Q: The target is a DUF433 domain-containing protein from Cyanophyceae, and the binder is a 93-residue minibinder.

Target sequence: MTLKELEPQLLALSPTEKSQAIQLILNSLLNSWHGIEKTLNVCGGDACIRNTRIPVWLLVSYQKQGLSDAKILEAYPTLNAVDLANAWIYAESHPQEIANAILENEAD

Starting design: SLKEMLEKTAEIAEKIIEKQSPFIKRLLKPFLKEFVKKAGKAKTLAEMNKAALKEFGKFAEENKDKFDYNLERAFSRVEVAYDKKRVAYMQSN

Here is the predicted structure of the unmutated complex.
Amino acid sequence: MTLKELEPQLLALSPTEKSQAIQLILNSLLNSWHGIEKTLNVCGGDACIRNTRIPVWLLVSYQKQGLSDAKILEAYPTLNAVDLANAWIYAESHPQEIANAILENEAD
Amino acid sequence: SLKEMLEKTAEIAEKIIEKQSPFIKRLLKPFLKEFVKKAGKAKTLAEMNKAALKEFGKFAEENKDKFDYNLERAFSRVEVAYDKKRVAYMQSN
């Protein structure tokens, strides 16, 4: 089911129901690590975009260097904007893990 | 240049590999040699990246039954060394 198929139903919600739907969707995104995997035998145990070997910390390091989302997607054409959004949500929820991974790799 | 980027990648990767156990060295040293050979034939960054991803994928598939935590971490660090240099090259060109 696509967003376009849901649109009439979403627009028909009362103002209160629309507010509740926004909060539900936001909570789902914030409480879900959708599209991010962390296992001991994948990406050296680092959190990575699901079905890739691209660590979240590496993407964050590019962002800290000033690369835009568009530039990062250009560098990783197999990723889409949803993949980056998932990575940013993960990083926001795990700031110490990401910072430590970046520091460890800067020592290399 | 693409040649310089690949050479710097190889330097970092070799340092990572030399710190590893003999088992991991036996797997990664031949891989790095073949990687540099295949990727070094490319005349554009797009060609180099296609070759590099193919070599990374081939190593992972051919050695999938040998991957433990230590091999996976070493291999991942080699991949990251390449990716960092590739992205830096893109930003300068």

How does this design sit on the target?

A: Every structure and binding outcome here is a prediction, with no measured affinity behind it. The binder lays its fourth helix across the target. At one end, binder E72 and R73 meet a target loop around N41 to D46. In the middle, binder F75 and E79 engage target R53, while V80 rests against target W57 and L58. At the far end, binder D83, R86, V87 and M90 cover a patch formed by target Y62, E74, A75 and Y76.

Q: What does E72S do in the first trial?

A: Predicted affinity increases sharply. Binder E72 forms a salt bridge with target R53 and hydrogen bonds to the backbone of target C43 and G44. Serine gives up the salt bridge but bonds to the target backbone at L40, N41, V42 and G44, and binder F67 now touches target N41. Binder R73 loses its bond to target G44. A small hydroxyl side chain probably fits this loop better than a long, charged one. This variant becomes the current lead.

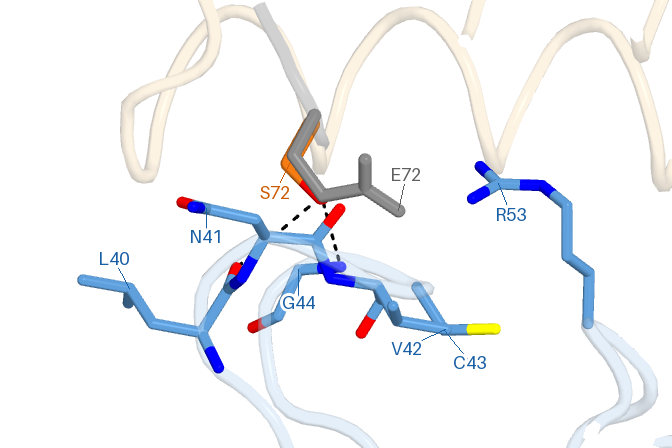
E72S beside target L40 to G44 and R53, with the old side chain gray, the new one orange and target residues blue. The close-ups each come from a single predicted structure, whose polar contacts are dashed; only those that persist from model to model count as bonds in the text.

Q: What about R73H, next door?

A: Predicted affinity is essentially unchanged. The salt bridge from binder R73 to target E104 becomes a hydrogen bond from histidine, which seems an adequate substitute. The current lead keeps R73.

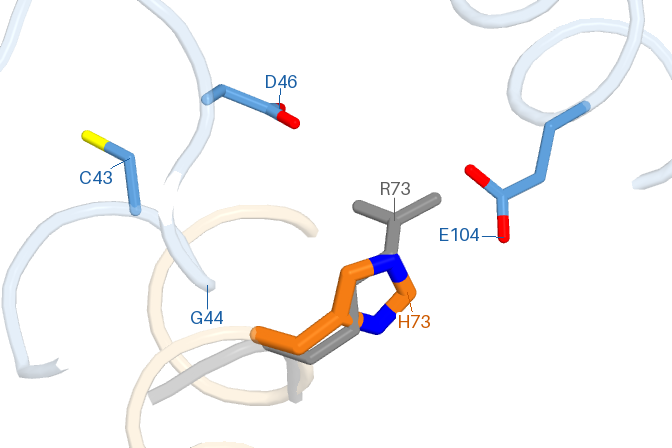
R73H near target C43, G44, D46 and E104.

Q: How does S72Y/R86Y fare?

A: It is much less likely to bind, by the model. The variant cannot be placed reliably, so its contacts are unknown. In the current lead, both positions bond to target backbone, S72 at the loop and R86 at A75. A bulky ring could disrupt either site, and this trial cannot say which.

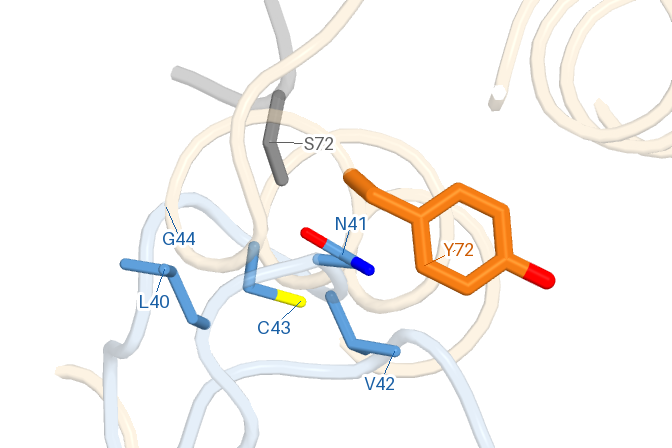
S72Y overlaid on the earlier design's pose, beside target L40 to G44.

Q: And K84G?

A: That is a large predicted loss, with no dependable bound structure. Binder K84 lies against target L58 and hydrogen bonds to target N105. Glycine has no side chain to do either job, and its flexibility may also weaken the binding helix.

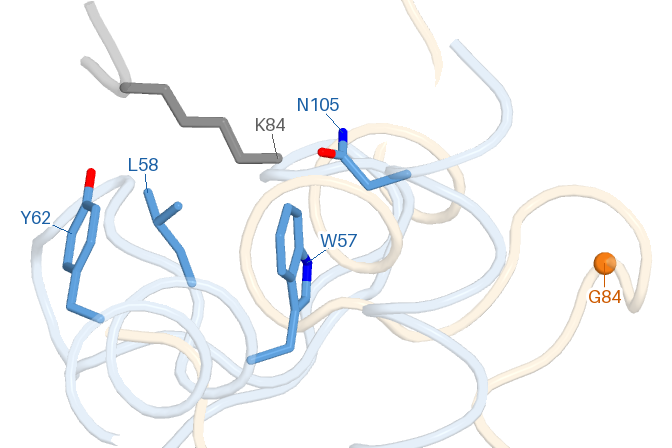
K84G superimposed on the earlier design's pose, near target W57, L58, Y62 and N105.

Q: What happens with Y69L/V80Q?

A: Predicted affinity is far lower. Binder Y69 touches target L40 and G44, whereas leucine keeps only L40. Glutamine at 80 keeps target W57 but loses L58. Elsewhere, binder S72 no longer presses against target N41, and K84 trades its bond to target N105 for contact with W57. A polar amide plausibly suits the hydrophobic W57 and L58 patch poorly, though either mutation could be responsible.

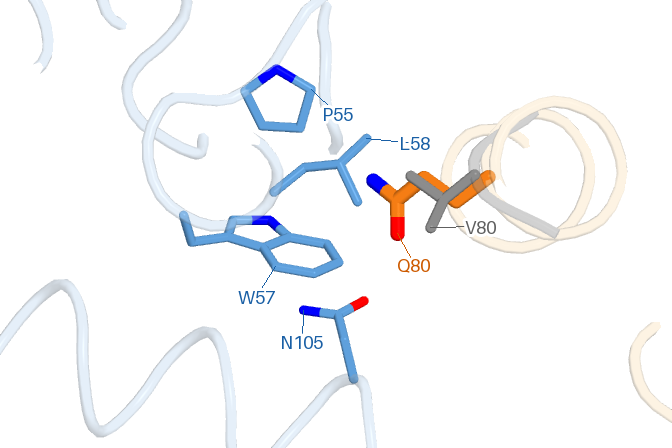
V80Q facing target P55, W57, L58 and N105.

Q: Back at position 84, what comes of K84D?

A: Predicted affinity decreases steeply, and no trustworthy pose emerges. Aspartate is probably too short and polar to cover target L58 as lysine's hydrocarbon stretch does. It also brings negative charge toward a target surface that carries E104 and D108.

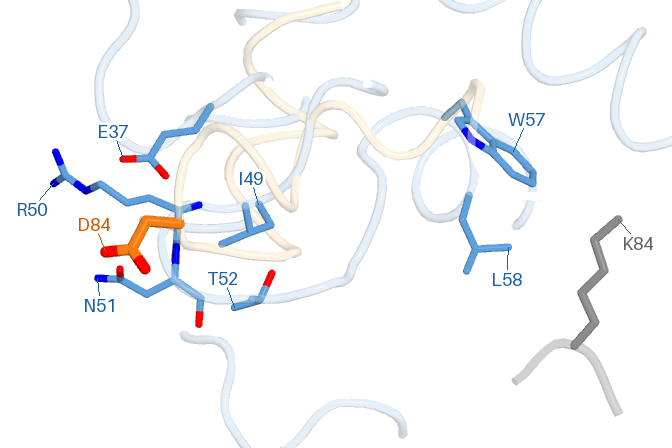
K84D laid onto the earlier design's pose, with target E37, I49 to T52, W57 and L58.

Q: How does R73N/M90I compare with the current lead?

A: By the model, it is far less likely to bind, and its placement is too uncertain to read. Asparagine cannot make the salt bridge from binder R73 to target E104. Branched isoleucine may not lie along target E74 and A75 as flexible M90 does. The two effects cannot be separated here.

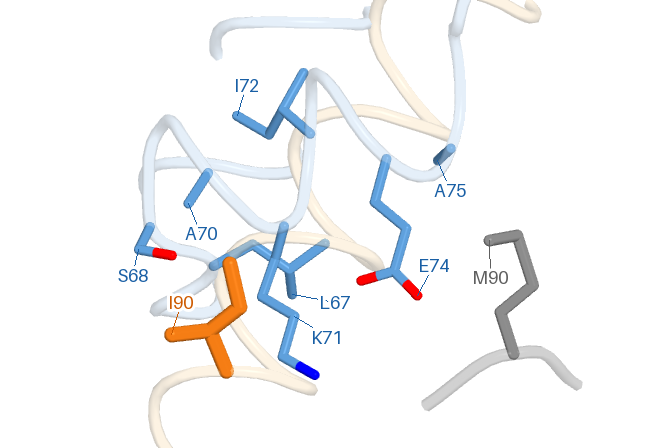
M90I overlaid on the earlier design's pose, with target residues including L67, K71, E74 and A75.

Q: What is the effect of D83V?

A: It brings a large predicted loss, again without a reliable pose. Binder D83 sits against target Y76. Valine cannot accept a hydrogen bond from a tyrosine hydroxyl, so the site may need a polar partner, but that is an inference.

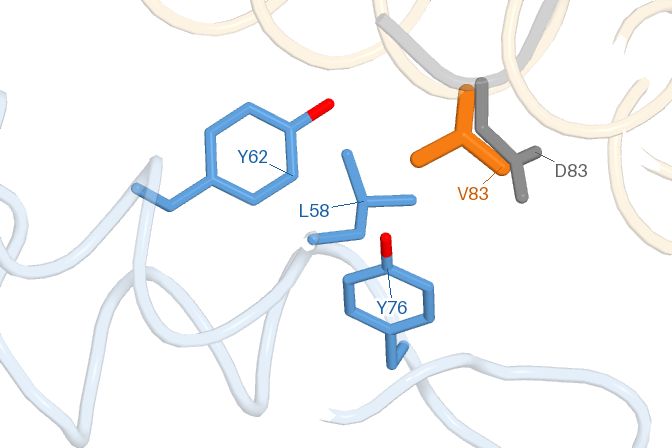
D83V near target L58, Y62 and Y76.

Q: And R77H/V80L?

A: Predicted affinity is much lower. Binder R77 forms a salt bridge with target D108, which histidine replaces with hydrogen bonds to target N105 and D108. Leucine at 80 still touches target W57 and L58, while binder K84 loses its bond to N105. The missing charge pair, leucine's extra bulk, or both could explain the result.

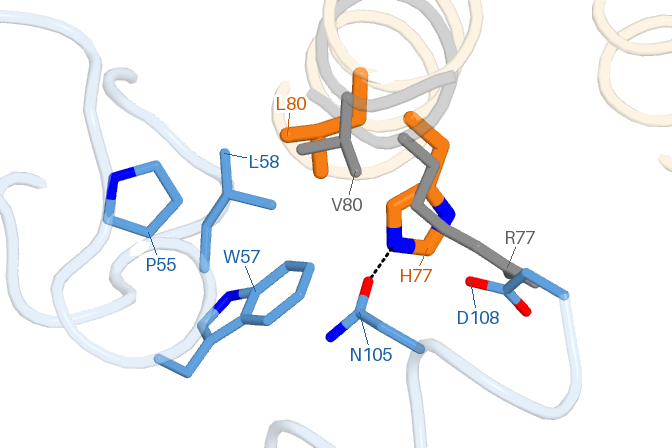
R77H and V80L with target P55, W57, L58, N105 and D108.

Q: What does F67M/R73K give?

A: It gives a predicted gain. In the binder loop before the fourth helix, M67 keeps phenylalanine's contact with target N41 and adds a backbone hydrogen bond to it. Binder K73 lies against target G44 and forms salt bridges with both D46 and E104, where arginine pairs only with E104. Both mutations plausibly tighten this end of the interface, and both carry forward in the current lead.

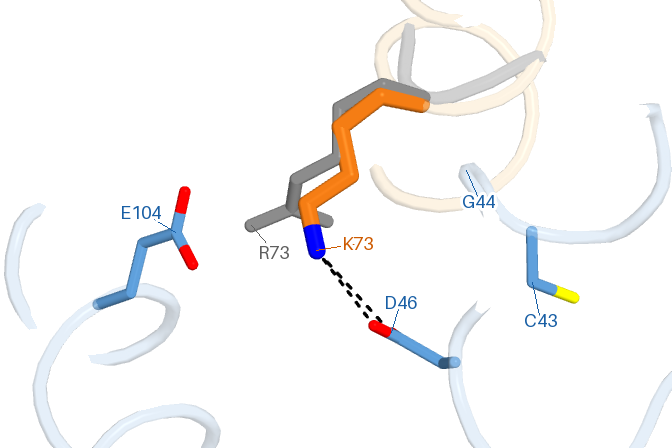
R73K among target C43, G44, D46 and E104.

Q: At those same positions, how does M67Y/K73H do?

A: Predicted affinity decreases. Tyrosine still touches target N41, but the backbone hydrogen bond is gone. Histidine offers a hydrogen bond to target E104 in place of lysine's salt bridges and G44 contact. This roughly undoes the previous trial's added contacts, which fits histidine being about equal to arginine earlier.

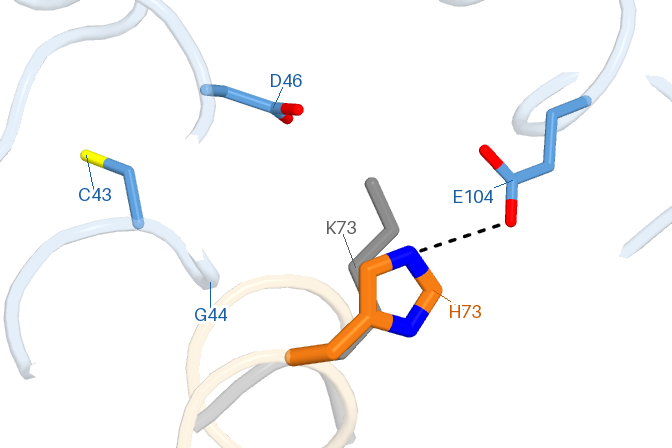
K73H beside target C43, G44, D46 and E104.

Q: What about K84Q?

A: There is no appreciable change in predicted affinity. Glutamine loses the hydrogen bond to target N105 but stays against target L58. Taken with glycine and aspartate, this suggests that binder position 84 needs a side chain long enough to cover L58, while the positive charge and the N105 bond are dispensable. The current lead retains lysine.

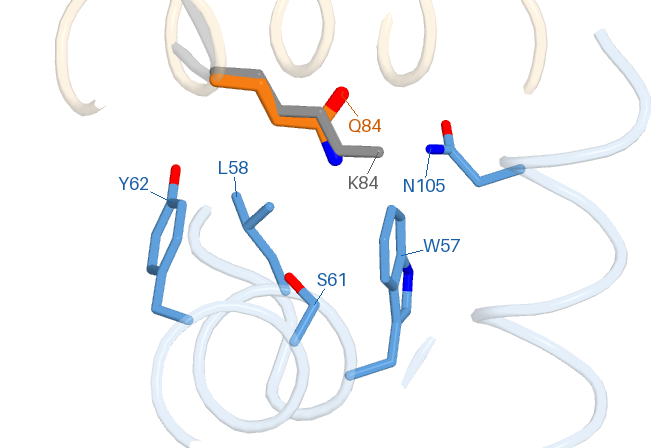
K84Q with target W57, L58, S61, Y62 and N105.

Q: How does R86Q turn out?

A: It is less likely to bind, by the model. Glutamine preserves the hydrogen bond to the backbone of target A75, and binder M90 picks up contact with target K71. However, binder D83 loses the hydrogen bond it makes to target Y76 in the current lead. Arginine may help hold this end of the helix in position.

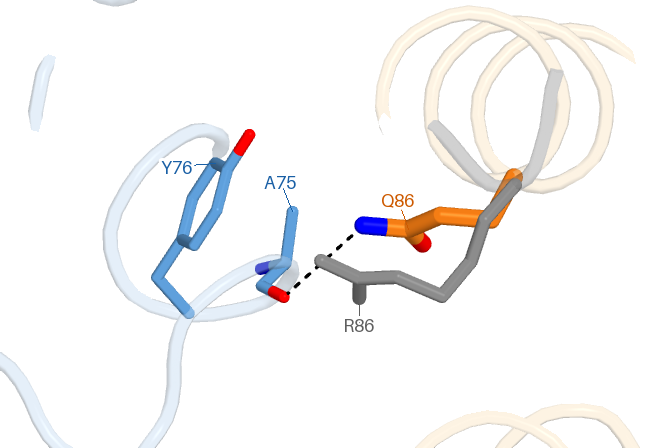
R86Q next to target A75 and Y76.

Q: What follows from F75Y/V87A?

A: A large predicted loss follows. Tyrosine at 75 leans on target R53 as phenylalanine does. Binder V87 spans target Y62 and Y76, but alanine reaches only Y62, and the bond from binder D83 to Y76 disappears. Poorer packing between the target tyrosines is a plausible cause, although the added hydroxyl at 75 cannot be excluded.

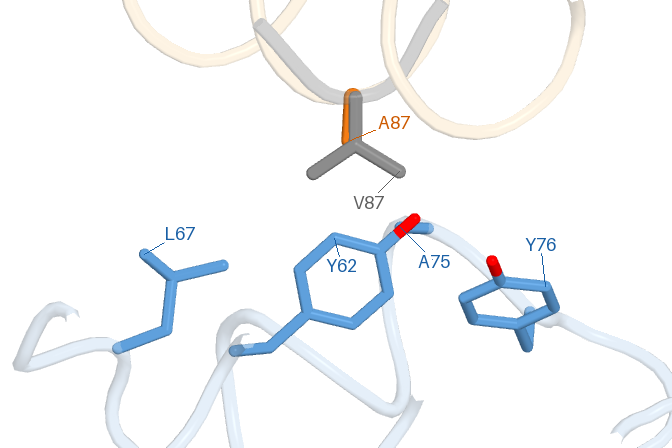
V87A facing target Y62, L67, A75 and Y76.

Q: What does I12K do, over in the binder's first helix?

A: Predicted affinity stays about level. Binder I12 has no lasting contact with the target, and lysine only grazes target D108, apparently too little to matter. The current lead is unchanged.

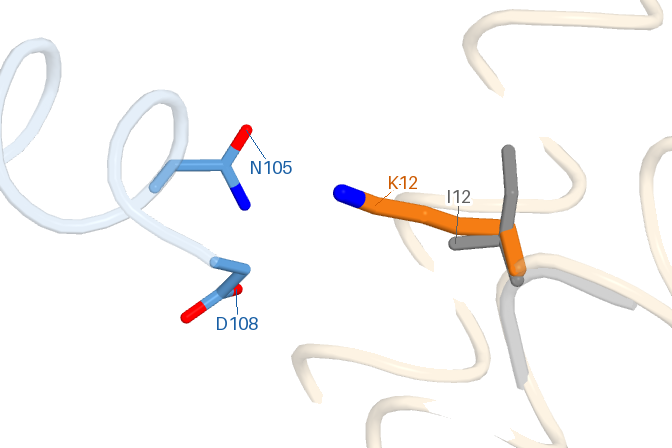
I12K near target N105 and D108.

Q: And I12V/A46E?

A: The variant is about as likely to bind, by the model. Neither binder position 12 nor position 46, in the third helix, holds a steady contact with the target before or after. The mutations appear tolerated but are not kept.

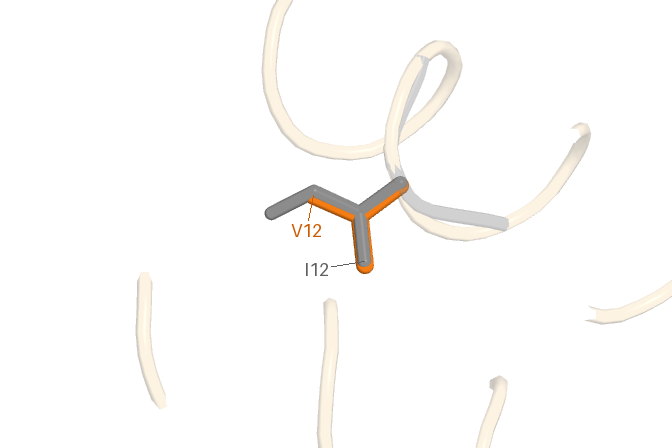
I12V, with no target residue close enough to draw.

Q: How does E79Y fare?

A: Predicted affinity decreases greatly. Binder E79 lies against target R53 and forms a salt bridge with it. Tyrosine merely brushes target R53, I54 and Y76, and binder M67 loses its backbone bond to target N41. R53 seems to need an acidic partner here, perhaps especially with E72 gone.

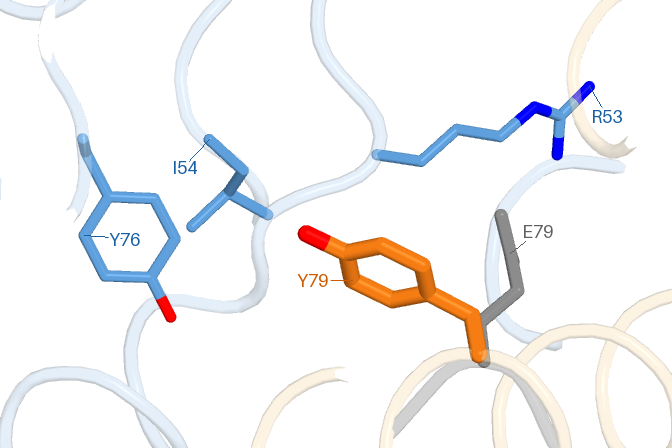
E79Y beside target R53, I54 and Y76.

Q: What happens with I12K/A60L?

A: Predicted affinity is higher. Binder L60, in the third helix, reaches target R53, where alanine makes no steady contact. Binder K12 now rests against target D108 and hydrogen bonds to its backbone, although M67 loses its packing against target N41. Since I12K alone changes little, A60L appears to make the difference, by itself or together with the lysine. Both join the current lead.

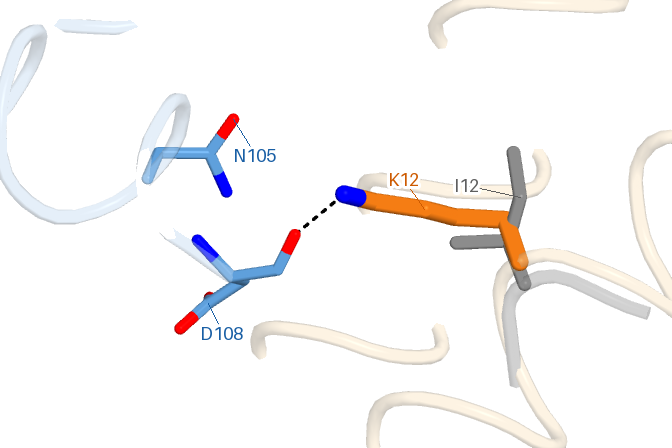
I12K alongside target N105 and D108.

Q: What is the result of R86K?

A: It is far less likely to bind, by the model. Lysine still bonds to the backbone of target A75, but the binder shifts on the target. Binder D83 gains a backbone hydrogen bond to target Y62, while distant contacts go: K12 loses its bond to target D108, Y69 its packing against target G44, and S72 its packing against target N41. As neither lysine nor glutamine matches arginine, its broad guanidinium group may set a geometry that charge or a hydrogen bond alone does not.

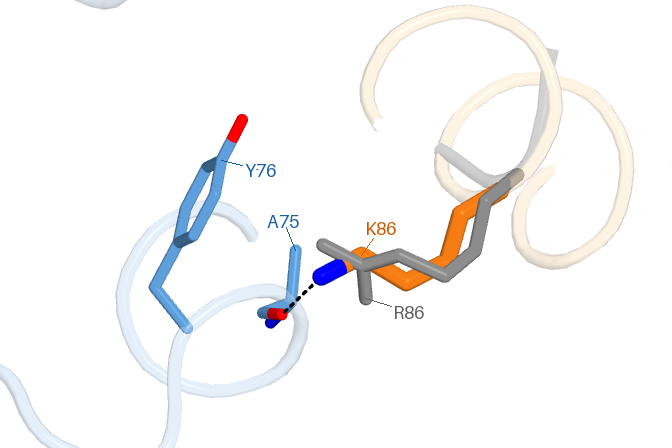
R86K next to target A75 and Y76.

Q: Which design ranks best overall?

A: The one carrying I12K/A60L/F67M/E72S/R73K. Its predicted affinity is far higher than the starting design's, and its interface is modelled with confidence.

Its sequence: SLKEMLEKTAEKAEKIIEKQSPFIKRLLKPFLKEFVKKAGKAKTLAEMNKAALKEFGKFLEENKDKMDYNLSKAFSRVEVAYDKKRVAYMQSN

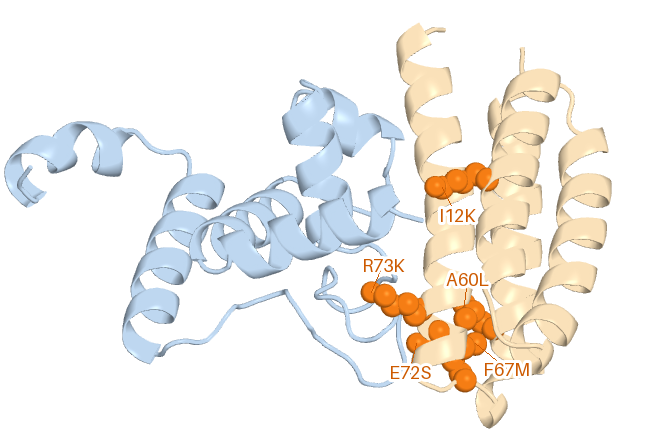
The whole final complex, with the target pale blue, the binder pale orange and the side chains that differ from the start as orange spheres.

Q: What does this target want from a binder?

A: The predictions favor one long helix with polar and hydrophobic side chains matched to successive patches. At the target loop around N41 to G44, they favor a small hydrogen-bonding serine at binder position 72, the clearest gain from a single mutation, with M67 and K73 favored as a pair. They also favor complementary charges: binder K73 toward target D46 and E104, R77 toward target E104 and D108, and E79 toward target R53.

Further along, the best predicted design keeps valines at 80, against target W57 and L58, and at 87, against target Y62 and Y76, though the evidence for these and for R77 comes from paired mutations. The predictions favor binder D83 beside target Y76, a long side chain such as lysine or glutamine at 84, and arginine at 86 for the backbone of target A75. From the other helices, binder L60 and K12 together add contact with target R53 and D108.

The predictions disfavor glycine or aspartate at 84, valine at 83, tyrosine at 79, and glutamine or even the seemingly conservative lysine at 86.